Nanobody mutations against a bacterial recombinase

The target is a bacterial recombinase family protein, or possibly one domain of it.

Target sequence: MKKVAIYARVSTTDKEQDLDTQLIPLQEYVKSRGWEVFRVYSDKVSGATEKRQELSELMEGAYKRLFDIVLVYRFDRFARSTKHLIASLEEFSSLGIDFISYNENIDTSTPIGKAMFTIISAFAELERSII

The binder is a nanobody (VHH) of 120 residues.

Starting sequence: QVKLQQSGGGLVQPGGSLRLSCAASESPYRILRMGWYRQAPGNQRELVATISSSGSTKYADSVKGRFTISRDNAKNTVYLQMNNLEPGDTAVYYCNLLALDSDNRLRDYWGQGTQVTVSS

Computed backbone of the complex, before any changes:
């Protein structure tokens, strides 16, 4: 049975609905595949500070091989930049951990999935710079 | 530990109505979704209705227009109003609560089950 680490990033302005919007479909996704949620890691984003302690704890769990999959609702909930996304995906690959982004329906276990994450990360970065 | 206590149910004639309720013994850290499932003898448990923390609802096609799910957040209680009941609605009805607990684990909680019987 595969174990899934869910990562979520929520805003300070609507954090309760934002988290629920991410977690409900992710739970259904995991259950539909016969997988198990190991742990939900969530960080809060504020304009003054953006500390990602739970992401650091997720990475520690990855090194300890506590889970097999990292699952996020959208990749922009995980990555701060294209460089950060690529580095994280390389790390997960070296550890044998798949990365899945639910909304984009992309899985790093495929070469096409890796390419799609790079492209979509560039669009997410552009979207953040406009807002 | 969260426990779900169901009430309501019973025997009713076709076309009748029943209201089920399900109360949580304590509030979990975060309720994501509450819902109702049912299981008739010899069948698998099936979804009837769900309501999310934001109030978004989903219904099985077989009950849409006849059943209404609602919740009272202050009482941590979910309700199922069942109208125009049919013999095919006969089943044990189970309350479900999907929660994120304080240890950051997702958990499903289940009620004890309530028998609903629709017969002439």
């Amino acid at each position: 049975m595969k174990k899934v680490a869910i990562y979520a990033r929520v805003s300070t302005t609507d954090k309760e609905q934002d988290l629920d919007t991410q977690l409900i479909p992710l739970q259904e996704y995991v259950k539909s595949r016969g997988w198990e949620v190991f742990r939900v890691y969530s960080d809060k984003v504020s304009g003054a500070t953006e500390k990602r302690q739970e992401l650091s704890e997720l990475m520690e769990g990855a090194y300890k091989r506590l889970f097999d999959i990292v699952l996020v609702y959208r990749f922009d909930r995980f990555a701060r930049s294209t460089k950060h996304l690529i580095a994280s995906l390389e790390e997960f690959s070296s550890l044998g951990i798949d990365f899945i982004s639910y909304n984009e329906n992309i899985d790093t276990s495929t070469p096409i999935g890796k390419a799609m994450f790079t492209i979509i990360s560039a669009f997410a970065e552009l979207e953040r710079s406009i807002i | 530990q969260v426990k779900l206590q169901q009430s309501g149910g019973g025997l009713v004639q076709p076309g009748g109505s029943l209201r089920l309720s399900c109360a949580a013994s304590e509030s979990p850290y975060r309720i994501l979704r509450m819902g109702w499932y049912r299981q008739a003898p010899g069948n698998q448990r099936e979804l009837v209705a769900t309501i999310s923390s934001s109030g978004s609802t989903k219904y099985a096609d077989s009950v849409k227009g006849r059943f209404t799910i609602s919740r009272d957040n202050a009482k941590n209680t979910v309700y199922l109003q069942m109208n125009n009941l049919e013999p095919g609605d006969t089943a044990v009805y189970y309350c479900n609560l999907l929660a994120l607990d304080s240890d950051n684990r997702l958990r499903d909680y289940w009620g004890q089950g309530t028998q609903v019987t629709v017969s002439s």

Residues are numbered sequentially along each chain, without an antibody numbering scheme. The site centres on a helical stretch of the target that mixes hydrophobic Leu19, Leu23 and Ile24 with polar or charged Asp20, Thr21, Gln27, Glu28 and Lys31. Nearby loops and a strand carrying Val40 extend this surface.

All structures and outcomes here are computational predictions of the interface, and none is measured. Each mutant is compared with the parent, meaning the best design up to that point.

1. Would L98V strengthen how the binder grips the target? No, the predicted grip is far weaker. In the parent, Leu98 of CDR3 rests against target Gln27. With valine, the binder has no reliable modelled position, so there are no new contacts to interpret. The shorter side chain may fail to reach the helix. Leu98 stays.

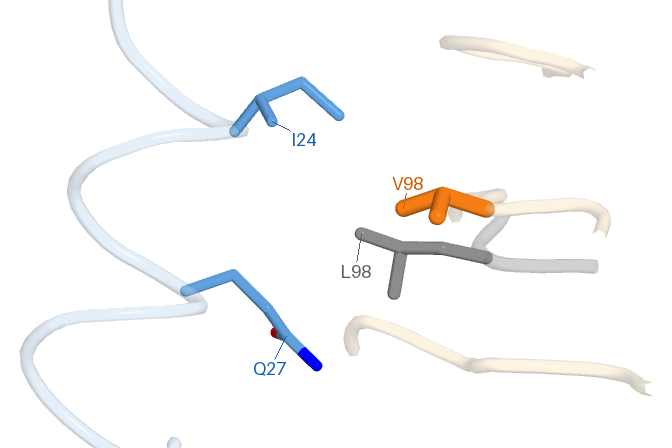
L98V is shown near target Ile24 and Gln27, with the old side chain in gray, the new one in orange and target residues in blue. Throughout, dashed lines are the polar contacts of just the one model drawn; the text counts only contacts that most of the models share.

2. Is the S56R mutant a stronger binder? Yes, it is predicted to be stronger. Ser56 in CDR2 has no lasting contact with the target, whereas arginine forms a salt bridge with target Asp20 and a hydrogen bond to Thr21. Binder Ser54 also gains contacts with target Gln17 and Asp20. A long, positive side chain seems to suit an acidic patch beyond serine's reach. This mutant becomes the parent.

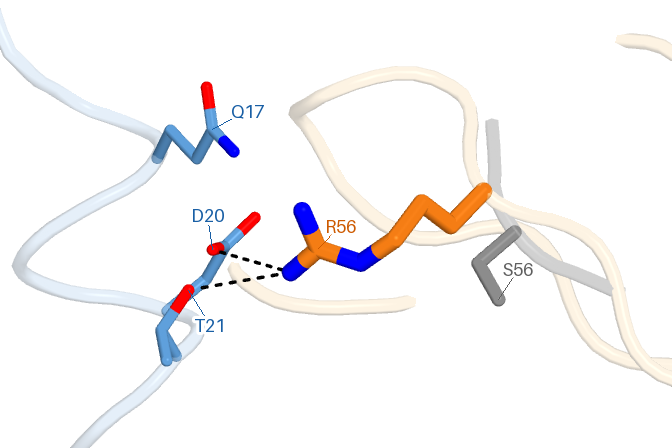
S56R is shown with target Gln17, Asp20 and Thr21.

3. Does L32Y hurt binding? Yes, it hurts predicted binding badly. Leu32 in CDR1 nestles against target Asp20, Leu23 and Ile24, and the tyrosine mutant cannot be placed on the target with confidence. A rigid ring with a polar tip is probably too bulky for this spot. The parent is kept.

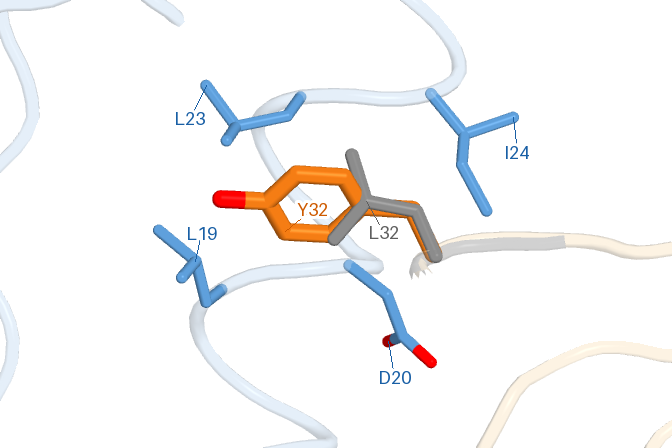
The L32Y mutant is laid onto the parent's pose, beside target Leu19, Asp20, Leu23 and Ile24.

4. Would swapping the parent for the D108E mutant improve our hit against the target? Yes, it is a predicted improvement. In the parent, Asp108 of CDR3 makes a salt bridge with target Lys31 and a hydrogen bond to Gln27. Glutamate keeps only the salt bridge, so the contacts alone do not explain the gain. Its extra methylene may let the charges meet at a more comfortable distance. D108E is carried forward with S56R.

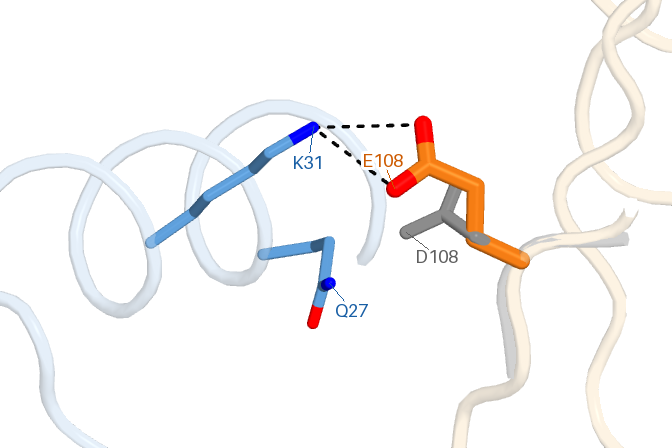
D108E is shown with target Gln27 and Lys31.

5. Would you expect L32I to loosen this binder's hold on the target? No, the modelled hold is about the same. Isoleucine keeps this CDR1 position against target Asp20, Leu23 and Ile24, and adds Leu19. Meanwhile, binder Arg105 loses its hydrogen bond to the backbone of target Phe38, and binder Leu106 loses touch with target Val40. The gain and losses may offset each other, and the parent stays.

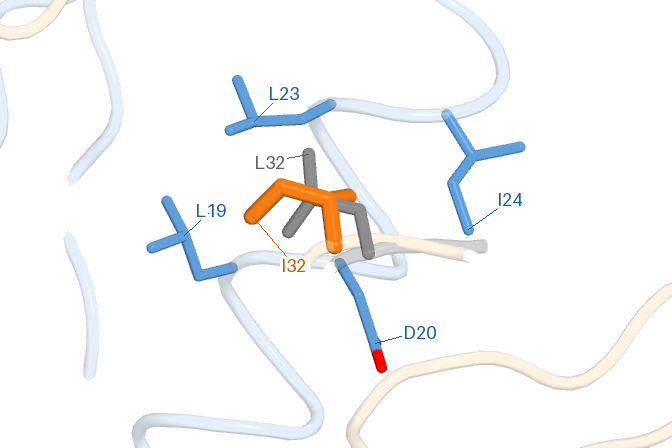
L32I is shown with target Leu19, Asp20, Leu23 and Ile24.

6. Is binding to the target worse or better with P28D? Neither; computed binding is essentially unchanged. Neither proline nor aspartate at this CDR1 position makes a persistent contact with the target, which probably explains why the added charge and backbone freedom matter so little. The mutation is not kept.

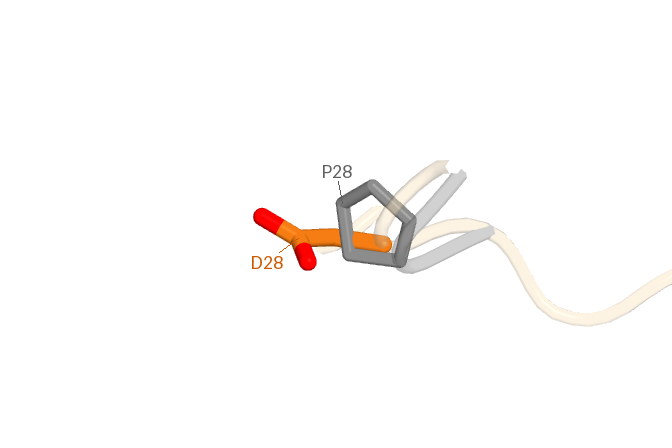
P28D is shown with no target residue close enough to be drawn.

7. Would R56K+L100E strengthen the binder's grip? No, the predicted grip is much weaker. Arg56 in CDR2 engages target Asp20 and Thr21, but lysine only grazes Thr21. In CDR3, glutamate still lies against target Val40 as Leu100 does, and the binder shifts on the target. Losing a salt bridge and putting a charge against a hydrophobic side chain could both be costly, and this mutant cannot separate them. Both mutations are dropped.

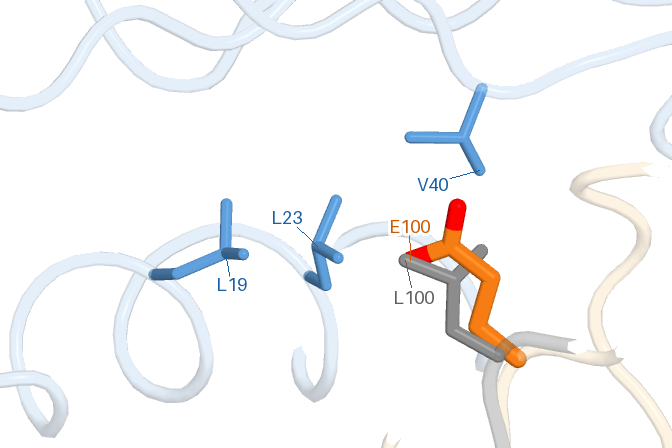
The L100E mutation is shown with target Leu19, Leu23 and Val40.

8. Is the R33A mutant a stronger binder? No, it is predicted to be weaker. Arg33 in CDR1 leans on target Ile24 and forms a salt bridge with Glu28. Alanine still touches Ile24, and binder Leu100 gains contact with target Leu23, but the charge pair is gone. That loss is the likely cause, and Arg33 stays.

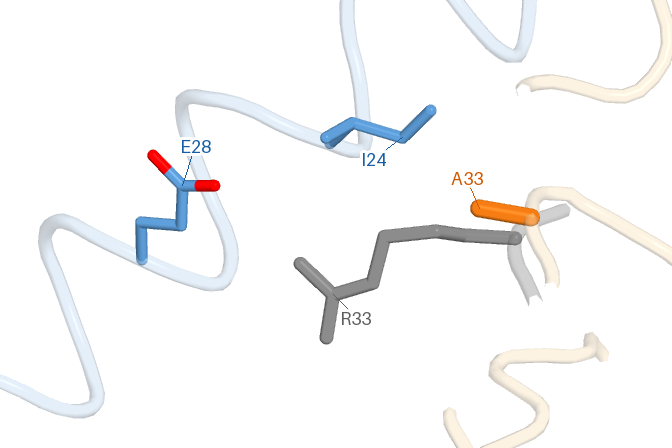
R33A is shown with target Ile24 and Glu28.

9. Does L98R+E108G hurt binding? Yes, computed binding suffers greatly. In CDR3, position 98 trades its contact with target Gln27 for one with Ile24, while glycine at 108 gives up the salt bridge to target Lys31. The disturbance spreads: binder Arg33 now touches target Asp20 but loses its salt bridge to Glu28, binder Arg30 leaves target Leu19, and binder Ser53 loses its backbone hydrogen bond to target Asp20. Breaking both charge pairs plausibly contributes, though neither mutation can be blamed alone. The parent is kept.

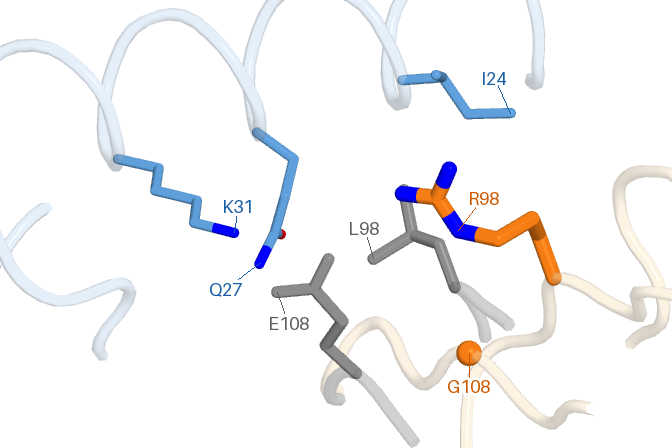
L98R+E108G is shown with target Ile24, Gln27 and Lys31.

10. Would replacing the parent with the N104G mutant improve our hit? No, it is predicted to be a lateral change. Asn104 in CDR3 forms a hydrogen bond with target Val40, backbone to backbone, and glycine preserves it. The bond uses no side-chain atoms, which likely explains the tolerance. The parent retains Asn104.

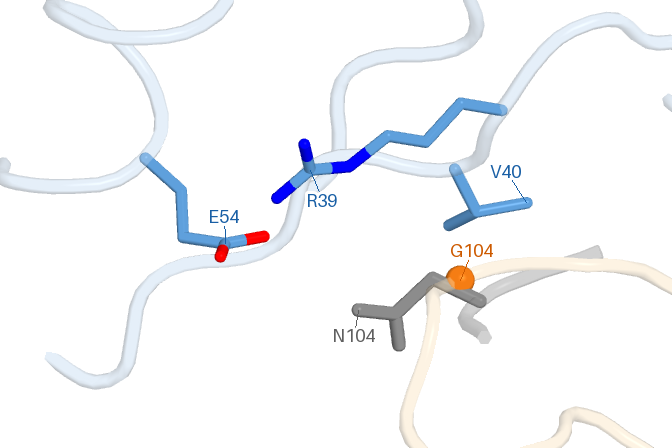
N104G is shown with target Arg39, Val40 and Glu54.

11. Would you expect L32I+R107L to loosen the binder's hold? No, it tightens the modelled hold. Ile32 in CDR1 again adds target Leu19 to the contacts leucine makes, while position 107 in CDR3 has no stable target contact as either residue. Binder Leu100 gains contact with target Leu23, and binder Arg105 loses its bond to the backbone of target Phe38. Since L32I alone changes little in the same parent, R107L seems to contribute, by itself or together with Ile32. No direct contact explains how, though it may alter the way CDR3 settles. Both mutations enter the parent.

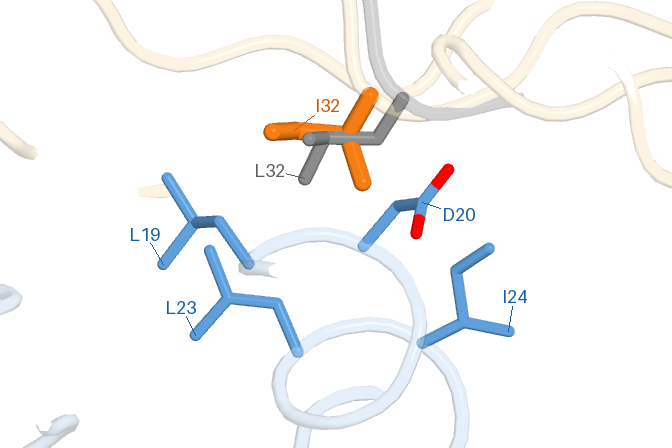
The L32I mutation is shown beside target Leu19, Asp20, Leu23 and Ile24.

12. Is binding worse or better with L106W? It is predicted to be far worse. Leu106 in CDR3 fits among target Leu23, Gln27 and Val37, whereas the tryptophan mutant yields no trustworthy arrangement of the complex. Both residues are hydrophobic, so the size and shape of the indole ring are the likely problem. Leu106 stays.

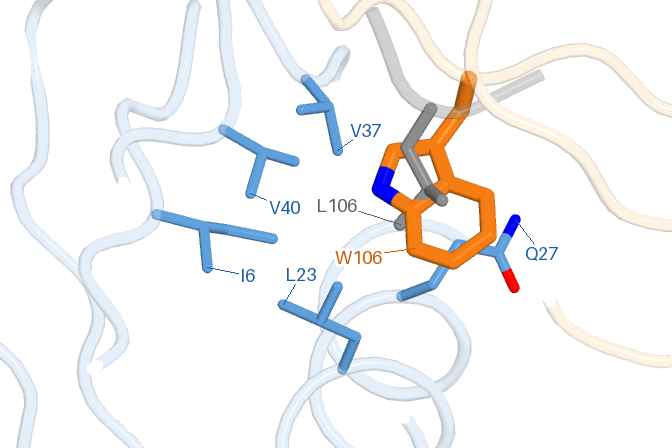
L106W is shown with target Ile6, Leu23, Gln27, Val37 and Val40.

13. Would L100E on its own strengthen the grip on the target? No, it weakens the predicted grip sharply. Leu100 in CDR3 covers target Leu23 and Val40, and with glutamate the binder's placement becomes uncertain. This nonpolar patch probably cannot repay the cost of stripping water from a carboxylate. The result suggests that L100E also contributes to the decline of R56K+L100E, although that mutant has an earlier parent. The mutation is dropped.

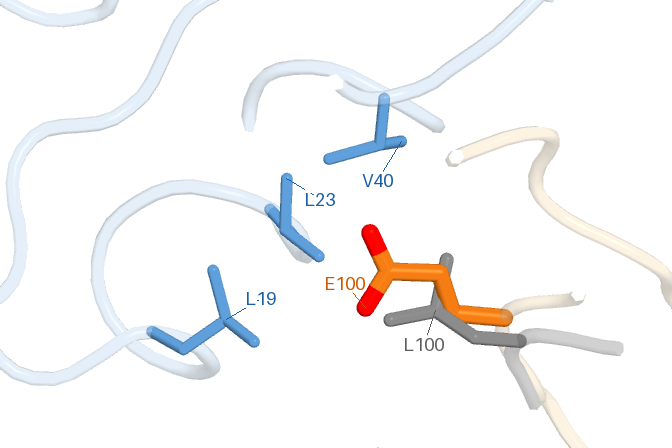
The L100E mutant is laid onto the parent's pose, beside target Leu19, Leu23 and Val40.

14. Is the L100R mutant a stronger binder? No, it is computed to be a much weaker one. The binder adopts a different pose, in which position 100 leaves target Leu23 and Val40. The arginine instead forms hydrogen bonds with target His84 and Ser88 and a salt bridge with Glu91. These new bonds do not rescue the design. With either charge faring poorly, the original patch appears to need a hydrophobic partner, and Leu100 stays.

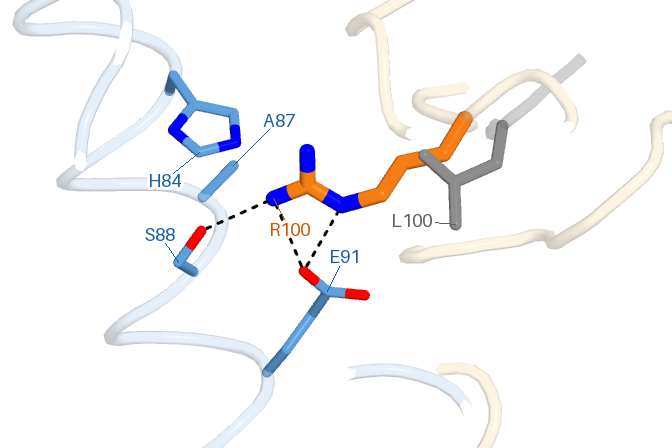
L100R is shown with target His84, Ala87, Ser88 and Glu91, with the parent laid onto the new pose.

15. Does S54N hurt binding? Yes, it hurts predicted binding. Ser54 in CDR2 forms hydrogen bonds to target Asp20 through both its backbone and its hydroxyl. Asparagine keeps the backbone bond but turns its side chain to target Asp18, and binder Arg56 comes to rest against target Lys15. These contacts apparently do not make up for the small serine's close fit with Asp20. The parent is kept.

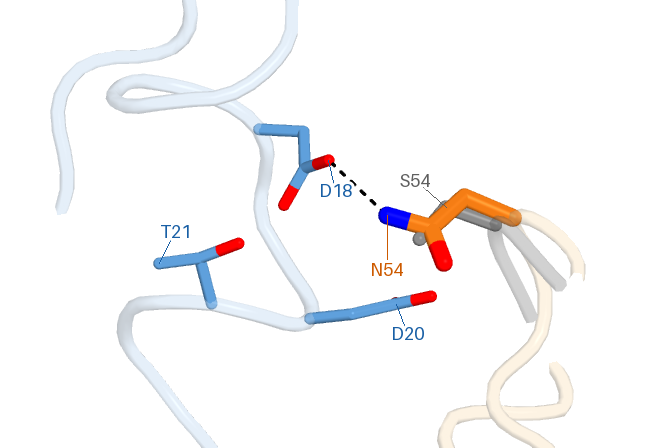
S54N is shown with target Asp18, Asp20 and Thr21.

The best design overall is L32I+S56R+R107L+D108E, from mutant 11. It is predicted to bind far better than the starting nanobody, with moderate confidence in its modelled interface.

Final sequence: QVKLQQSGGGLVQPGGSLRLSCAASESPYRIIRMGWYRQAPGNQRELVATISSSGRTKYADSVKGRFTISRDNAKNTVYLQMNNLEPGDTAVYYCNLLALDSDNRLLEYWGQGTQVTVSS

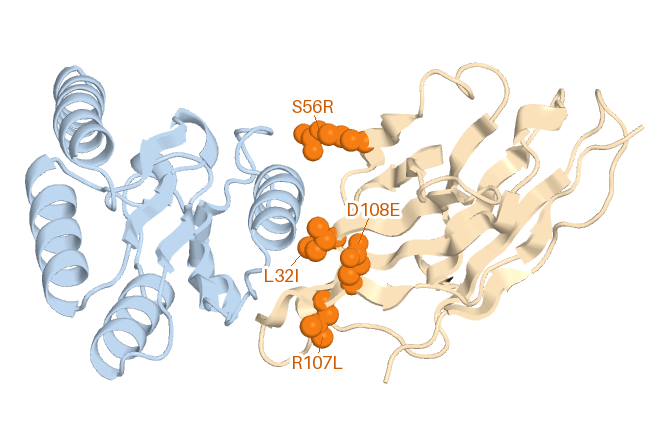
The final complex is shown with the target in pale blue, the binder in pale orange and the side chains that differ from the start as orange spheres.

What does this target want from a binder? The predictions favor medium-sized aliphatic side chains at the centre of the interface. Binder Ile32 covers target Leu19, Leu23 and Ile24, and leucine serves about as well. In CDR3, Leu98 meets target Gln27, Leu100 meets target Leu23 and Val40, and Leu106 meets target Leu23, Gln27 and Val37.

Around that centre, they favor complementary charges: binder Arg56 with target Asp18 and Asp20, binder Arg33 with target Glu28, and glutamate over aspartate at binder position 108 with target Lys31. Binder Ser52, Ser53 and Ser54 surround target Asp20 with hydrogen bonds, and the backbone at binder position 104 pairs with target Val40. Leucine at binder position 107 is favored alongside Ile32, perhaps indirectly.

In the binder, the predictions argue against large aromatic rings at 32 and 106, either charge at 100, the shorter valine at 98, asparagine at 54, and mutations that break the salt bridges.